Nanobody variants against an EthD domain-containing protein

The target was an EthD domain-containing protein from leotiomyceta, possibly a single domain of the full protein.

Target sequence: MPAIITVAYPRPSGEVKFDLQYYLDKHMPLVSKTWGPSGLKSWTITEHSEGPYVIQAILQWESAGAFGTAAATEGGKEIFADVPNFTDLQPIVLTGEVKGTWSA

Starting nanobody (VHH) sequence: DVQLVESGGGLVQPGGSLRLSCAASGFTFSMFVFGWFRQAPGKEREFIGSILVAEGQTFYAVSEKGRFTISRDNSKNTLYLQMNSLRPEDTAVYYCAATAGYGRRVDLYWGQGTLVTVSS

Co-folded model of the target and the binder:
Amino acid sequence: MPAIITVAYPRPSGEVKFDLQYYLDKHMPLVSKTWGPSGLKSWTITEHSEGPYVIQAILQWESAGAFGTAAATEGGKEIFADVPNFTDLQPIVLTGEVKGTWSA
Amino acid sequence: DVQLVESGGGLVQPGGSLRLSCAASGFTFSMFVFGWFRQAPGKEREFIGSILVAEGQTFYAVSEKGRFTISRDNSKNTLYLQMNSLRPEDTAVYYCAATAGYGRRVDLYWGQGTLVTVSS
């Protein structure tokens, strides 16, 4: 079953430290290169000017199992190790199997 | 640093059940992902399933549909693998693994393994 993985970075009480340029130009291309062969199909990034999260990544995966495998391997180590290069925020991760879609 | 120790392996008849444990110790930093793998003789290491430590969400390889269950006990920092309806092809050394660290120092840690033999 296709899955959506949501990675969201909580808004801190103080100054937001999130290098969006690095994230888009370096981190997400690393993610694509590393996890594309493992079942990652697409990603979309949003920036939020208010609310509990500042940055959200929406990742379409071949399956939730494919994500679980990819995160538990050397590729996962590399991706998690890159996070300090753009933020000190601890993201949350939500996972779900796709149960319906619609497109215009 | 992190030490992962598997236990619970042994000889079991086809159709039987086993519960494996992975005790994590030496943690002075966060664990992110905790998982089970296995390696049969002459085969590459195979993913079984994993858990996101903070969220508690579990993931399984497609081939494990309904036979294997991953759980953990946060109070004991222990990961479990319940294996049911065991078959001879499940014979392998079973490893737990964890992605853990802080800052840029994130590593993948492996246990020493525990042997499961499924045989008549």
């Amino acid at each position: 079953m296709p899955a959506i993985i949501t990675v969201a970075y909580p808004r801190p009480s103080g100054e937001v430290k999130f290098d969006l340029q690095y994230y888009l130009d370096k981190h997400m291309p690393l993610v694509s290169k590393t996890w594309g062969p493992s079942g990652l199909k697409s990603w979309t990034i949003t920036e939020h000017s208010e609310g509990p999260y500042v940055i959200q990544a929406i990742l379409q995966w071949e399956s939730a199992g494919a994500f679980g495998t990819a995160a538990a391997t050397e590729g996962g180590k590399e991706i998690f190790a890159d996070v300090p290069n753009f933020t000190d925020l601890q993201p949350i991760v939500l996972t779900g199997e796709v149960k319906g879609t619609w497109s215009a | 640093d992190v030490q992962l120790v598997e236990s619970g392996g042994g000889l079991v008849q086809p159709g039987g059940s086993l519960r494996l444990s992975c005790a994590a110790s030496g943690f002075t930093f966060s664990m992110f992902v905790f998982g089970w793998f296995r390696q049969a003789p002459g085969k590459e290491r195979e993913f079984i399933g994993s858990i996101l430590v903070a969220e508690g969400q579990t993931f399984y390889a497609v081939s494990e549909k309904g036979r294997f269950t991953i759980s953990r006990d946060n109070s004991k920092n222990t990961l479990y693998l319940q294996m049911n309806s065991l078959r001879p092809e499940d014979t392998a050394v079973y490893y737990c693994a964890a992605t853990a660290g802080y800052g840029r120092r994130v590593d993948l840690y492996w246990g020493q393994g525990t042997l499961v033999t499924v045989s008549s």

The site on the target comprised a largely helical stretch from A64 to P84, the loop residues Q90 and P91, and a strand surface that included V93 to T95. Numbering is sequential along each chain and follows no antibody scheme. All structures and binding effects were computed and, however plausible, remain unmeasured predictions. Each mutant was compared with the parent sequence, meaning the best design up to that point.

1. D107W, in CDR3, was predicted to be damaging. D107 had formed a salt bridge with target K77, and the mutant could not be placed reliably on the target. Loss of the negative charge or the bulk of the indole may have been responsible. D107 was retained.

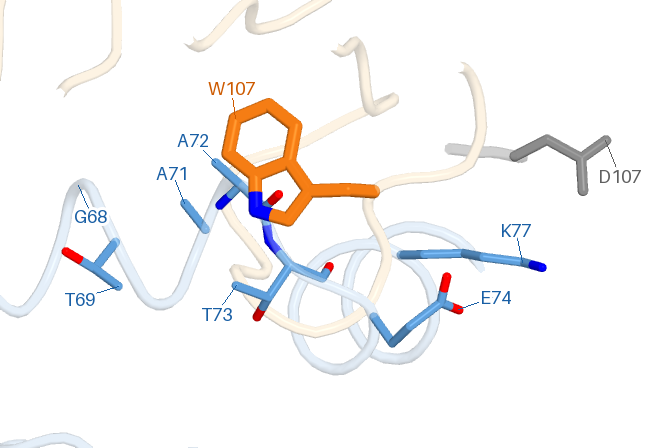
D107W laid onto the parent's pose, with the old side chain in gray, the new one in orange and target residues, including T73, E74 and K77, in blue. Dashes in these pictures mark polar contacts in a single prediction; some don't hold up in repeat predictions, and the text doesn't count them.

2. T99L, also in CDR3, made no appreciable difference and was predicted to be tolerated. Threonine had rested against target F80, and the larger leucine reached G76 and K77 as well. Binder S50, however, lost its hydrogen bond to the target G68 backbone, and binder L108 left target E74. Gains and losses may have cancelled, and the parent sequence stayed unchanged.

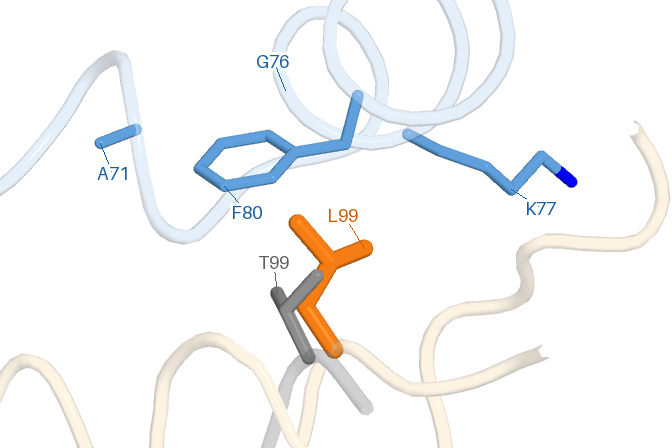
T99L beside target A71, G76, K77 and F80.

3. The prediction for the CDR3 substitution R104Y was damaging. Arginine had lain against target P84 and hydrogen-bonded to N85, whereas the mutant had no dependable binding geometry. A rigid aromatic ring may have been a poor replacement for a flexible chain with a polar tip. The substitution was dropped.

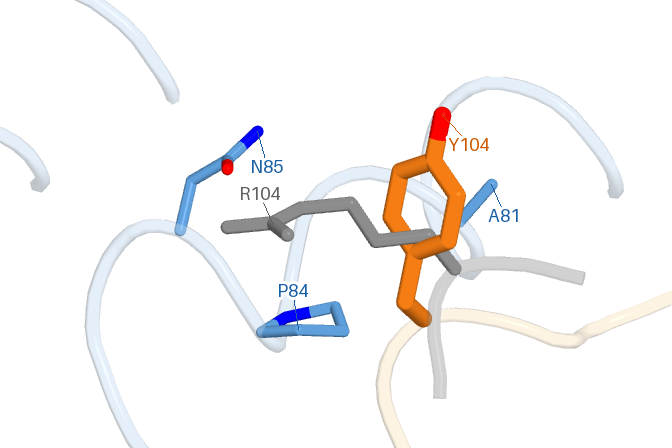
R104Y with target A81, P84 and N85.

4. R104L was predicted to be damaging as well and was not kept. Again, no trustworthy complex emerged. Leucine offers nonpolar surface, but its side chain cannot hydrogen-bond to target N85. Together with the tyrosine result, this suggested that the starting design relied on arginine's reach, charge or hydrogen bonding here.

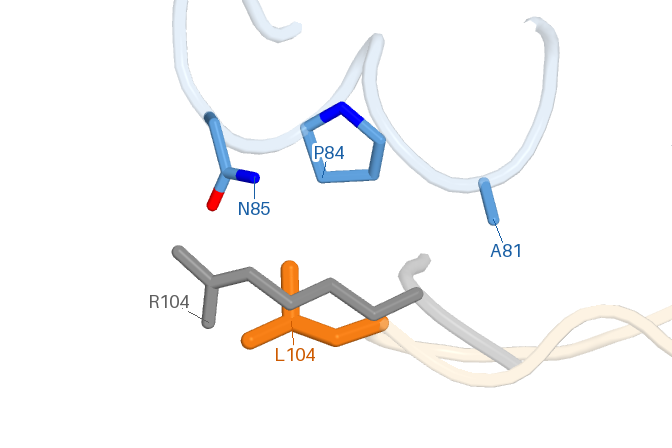
R104L with target A81, P84 and N85.

5. G101R, in CDR3, was predicted to be highly advantageous. Glycine had made no persistent contact, and arginine only grazed target F80 and P84. Elsewhere, binder F37 gained contact with target T73 and binder L108 with target K77, while binder R104 came away from target P84. Arginine's light contacts hardly explained so large an effect, though replacing a flexible glycine may also have steadied the loop. This mutant became the parent sequence.

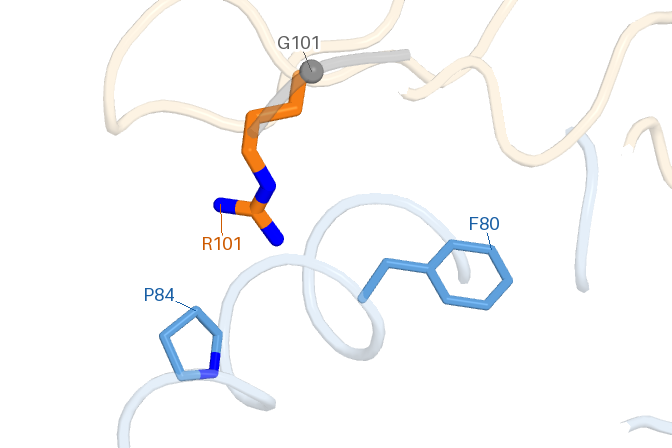
G101R near target F80 and P84.

6. In CDR2, Q57N was computed to be advantageous. Glutamine had packed against target T95 and hydrogen-bonded to its side chain and backbone. Asparagine, a methylene shorter, bonded to the target V93 backbone instead and touched both V93 and T95. Binder E55 gave up its own bond to that backbone, and binder L108 left target K77. The shorter amide seemed to fit this strand better, and N57 was carried forward.

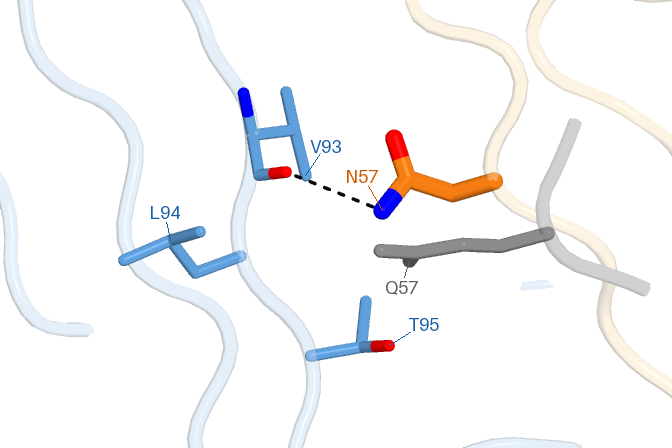
Q57N alongside target V93, L94 and T95.

7. T99L, now made alongside N57 and R101, was predicted to be severely damaging. In this parent, threonine sat against target K77, and leucine again spread across G76, K77 and F80. Binder F37 lost target T73, and binder N57 lost target T95. The interface had perhaps become less able to accommodate extra bulk here, and T99 stayed.

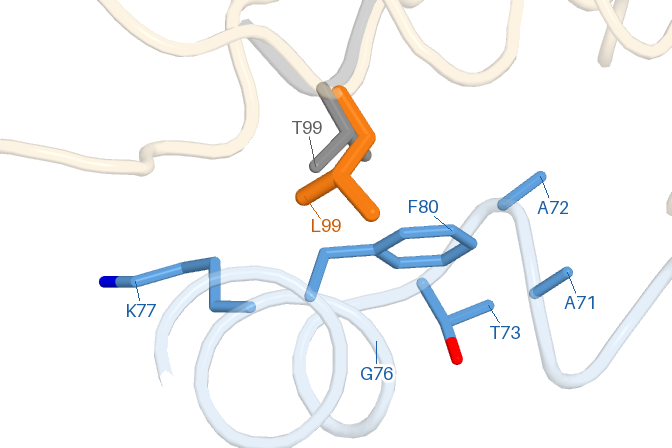
T99L among target residues including T73, G76, K77 and F80.

8. A damaging effect was predicted for R101K. Arginine had brushed target F80, A81 and P84, whereas lysine made no lasting contact. Since both are positively charged, the advantage of arginine probably lay in its length or its broad, flat guanidinium group. R101 remained in the parent sequence.

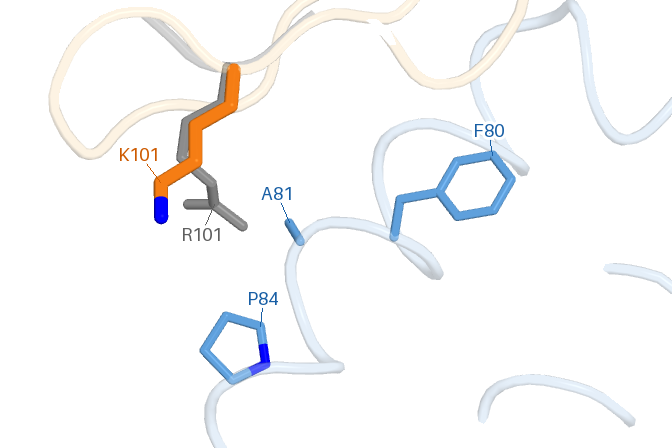
R101K near target F80, A81 and P84.

9. S50G, in CDR2, was predicted to be strongly damaging. The hydrogen bond from serine to the target G68 backbone disappeared, and the nanobody shifted on the target. Binder F47 picked up target G65 and binder L108 target A72, but binder V33, F37 and E55 lost their packing against target A72, T73 and V93, respectively. The small hydroxyl probably helped hold the binder in register with the helix. Serine was kept.

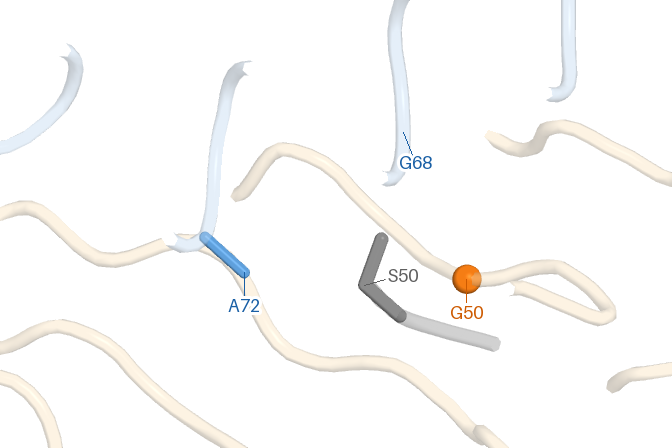
S50G with target G68 and A72.

10. The CDR1 substitution M31I came out as advantageous in the prediction. Neither methionine nor isoleucine touched the target consistently, so the contacts did not explain the gain. An indirect effect of the stiffer, β-branched side chain on the loop was possible. I31 entered the parent sequence.

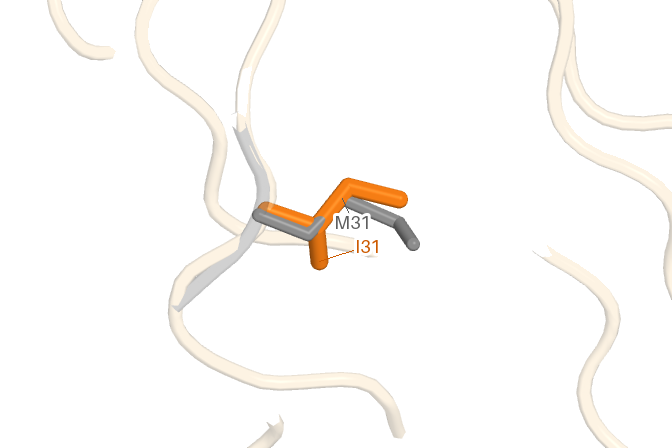
M31I, with no target residue close enough to be drawn.

11. T99L, repeated with I31 present, was again predicted to be severely damaging and was discarded. Leucine covered target G76, K77 and F80, where threonine had met only K77. Binder V33 lost target A71 and F80, and binder F37 once more lost target T73. The added local contact appeared to come at the expense of neighbouring packing.

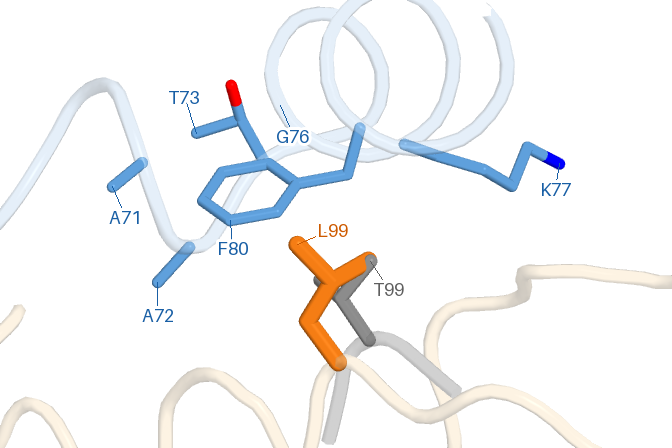
T99L with target A71, A72, T73, G76, K77 and F80.

12. The reversion N57Q was predicted to be damaging. Asparagine's packing and backbone hydrogen bond at target V93 gave way to glutamine's packing and hydrogen bond at T95. Binder E55 returned to the target V93 backbone and lost the bond it had been making to target Q90, while binder L108 regained target K77. This suggested that asparagine, by taking the V93 backbone, left E55 free for Q90. N57 was retained.

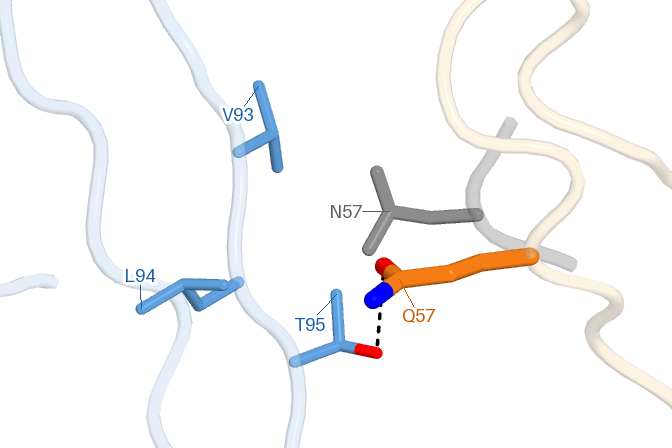
N57Q alongside target V93, L94 and T95.

13. For E55N, in CDR2, the predicted effect was strongly damaging. Glutamate had hydrogen-bonded to target Q90 and leaned on V93. Asparagine bonded only to the V93 backbone, and binder N57 stopped packing against that residue. The shorter, neutral side chain may have failed to reach Q90 and competed with its neighbour for the strand. The parent sequence kept E55.

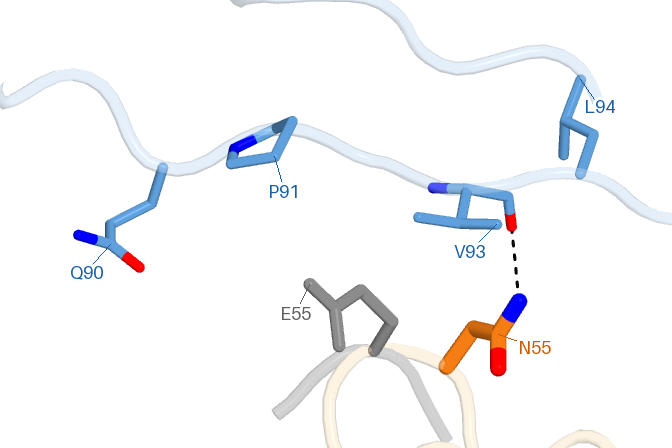
E55N with target Q90, P91, V93 and L94.

14. T99S was modelled as highly damaging and was not adopted. Threonine had contacted target K77, and the serine mutant could not be positioned with confidence. Serine keeps the hydroxyl but lacks the methyl branch. With leucine never an improvement either, the position appeared to favor threonine's compact, β-branched shape.

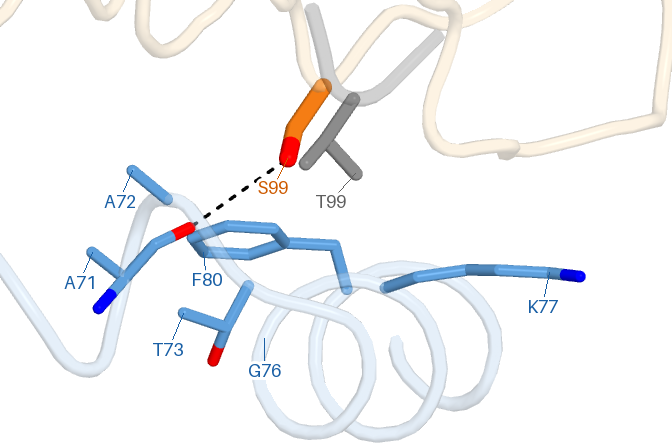
T99S among target residues including G76, K77 and F80.

15. F32I, in CDR1, was predicted to be advantageous. Both side chains lay against target F80, but in the mutant binder R101 hydrogen-bonded to the F80 backbone and settled against target P84. The smaller isoleucine may have made room for the arginine. The salt bridge between binder D107 and target K77 was lost, so it seemed dispensable in this background. The mutant became the parent sequence.

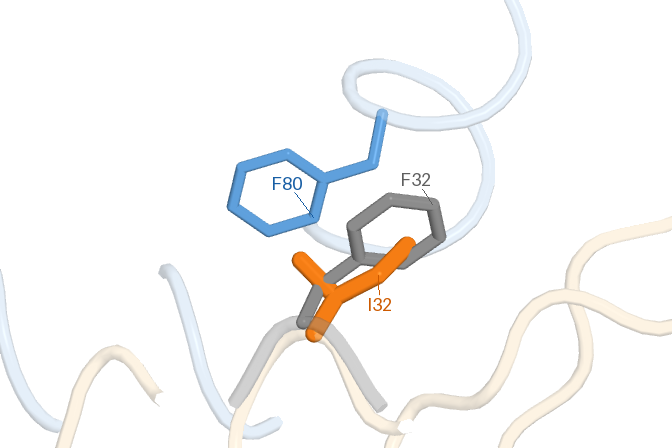
F32I next to target F80.

16. L52F, in CDR2, had a severely damaging predicted effect. Leucine had fitted against target F67 and V93, and phenylalanine extended to A71 and F80 as well. Binder R104 gained a hydrogen bond to target N85, but binder E55 lost its bond to target Q90, and binder F37 and N57 lost packing against target A72 and V93, respectively. The ring was probably too large to fit without disturbing its neighbours, and L52 was kept.

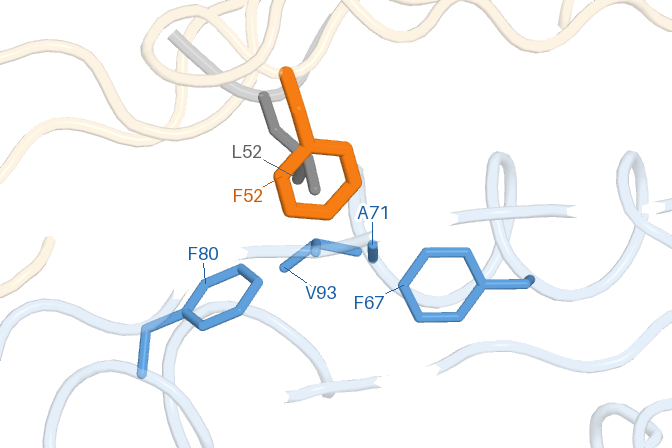
L52F with target F67, A71, F80 and V93.

The best design overall was mutant 15, which carried M31I+F32I+Q57N+G101R. Relative to the start, this combination was predicted to be highly advantageous, and its interface was modelled with confidence.

Final sequence: DVQLVESGGGLVQPGGSLRLSCAASGFTFSIIVFGWFRQAPGKEREFIGSILVAEGNTFYAVSEKGRFTISRDNSKNTLYLQMNSLRPEDTAVYYCAATARYGRRVDLYWGQGTLVTVSS

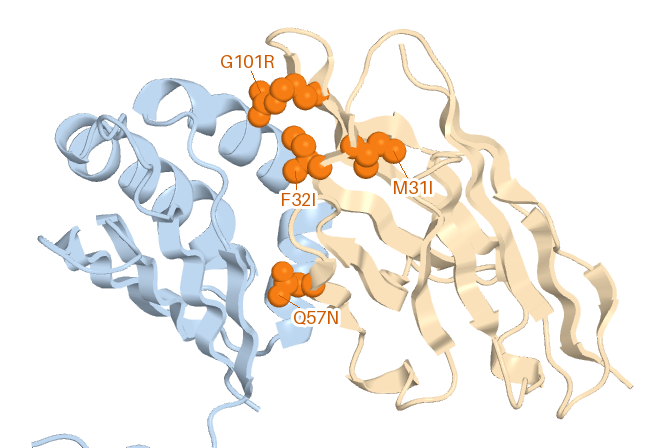
The whole final complex, with the target in pale blue, the binder in pale orange and the side chains that differ from the start as orange spheres.

On the target's helical surface, the predictions favored mostly nonpolar packing. Binder I32, V33 and V106 gathered around target F80, the framework aromatics F37 and F47 covered target G68, T69, A72 and T73, and binder L108 met target T73 and E74. Serine was preferred at binder position 50 and arginine at 101, where they hydrogen-bonded to the target backbone at G68 and F80. Threonine was favored at binder position 99 and isoleucine at 31, although neither held a steady contact in the final complex.

Toward the target's strand, the predictions favored a CDR2 with L52 and F59 bridging from target F67 to V93 and T95, the short amide of N57 on the target V93 backbone, and the longer, acidic E55 reaching target Q90.

They disfavored extra bulk at binder positions 32, 52 and 99, even where it added contacts, and smaller side chains at 50, 55, 99 and 101. Hydrophobic or aromatic replacements for binder D107 and R104 were also disfavored, though these were tried only in the starting design.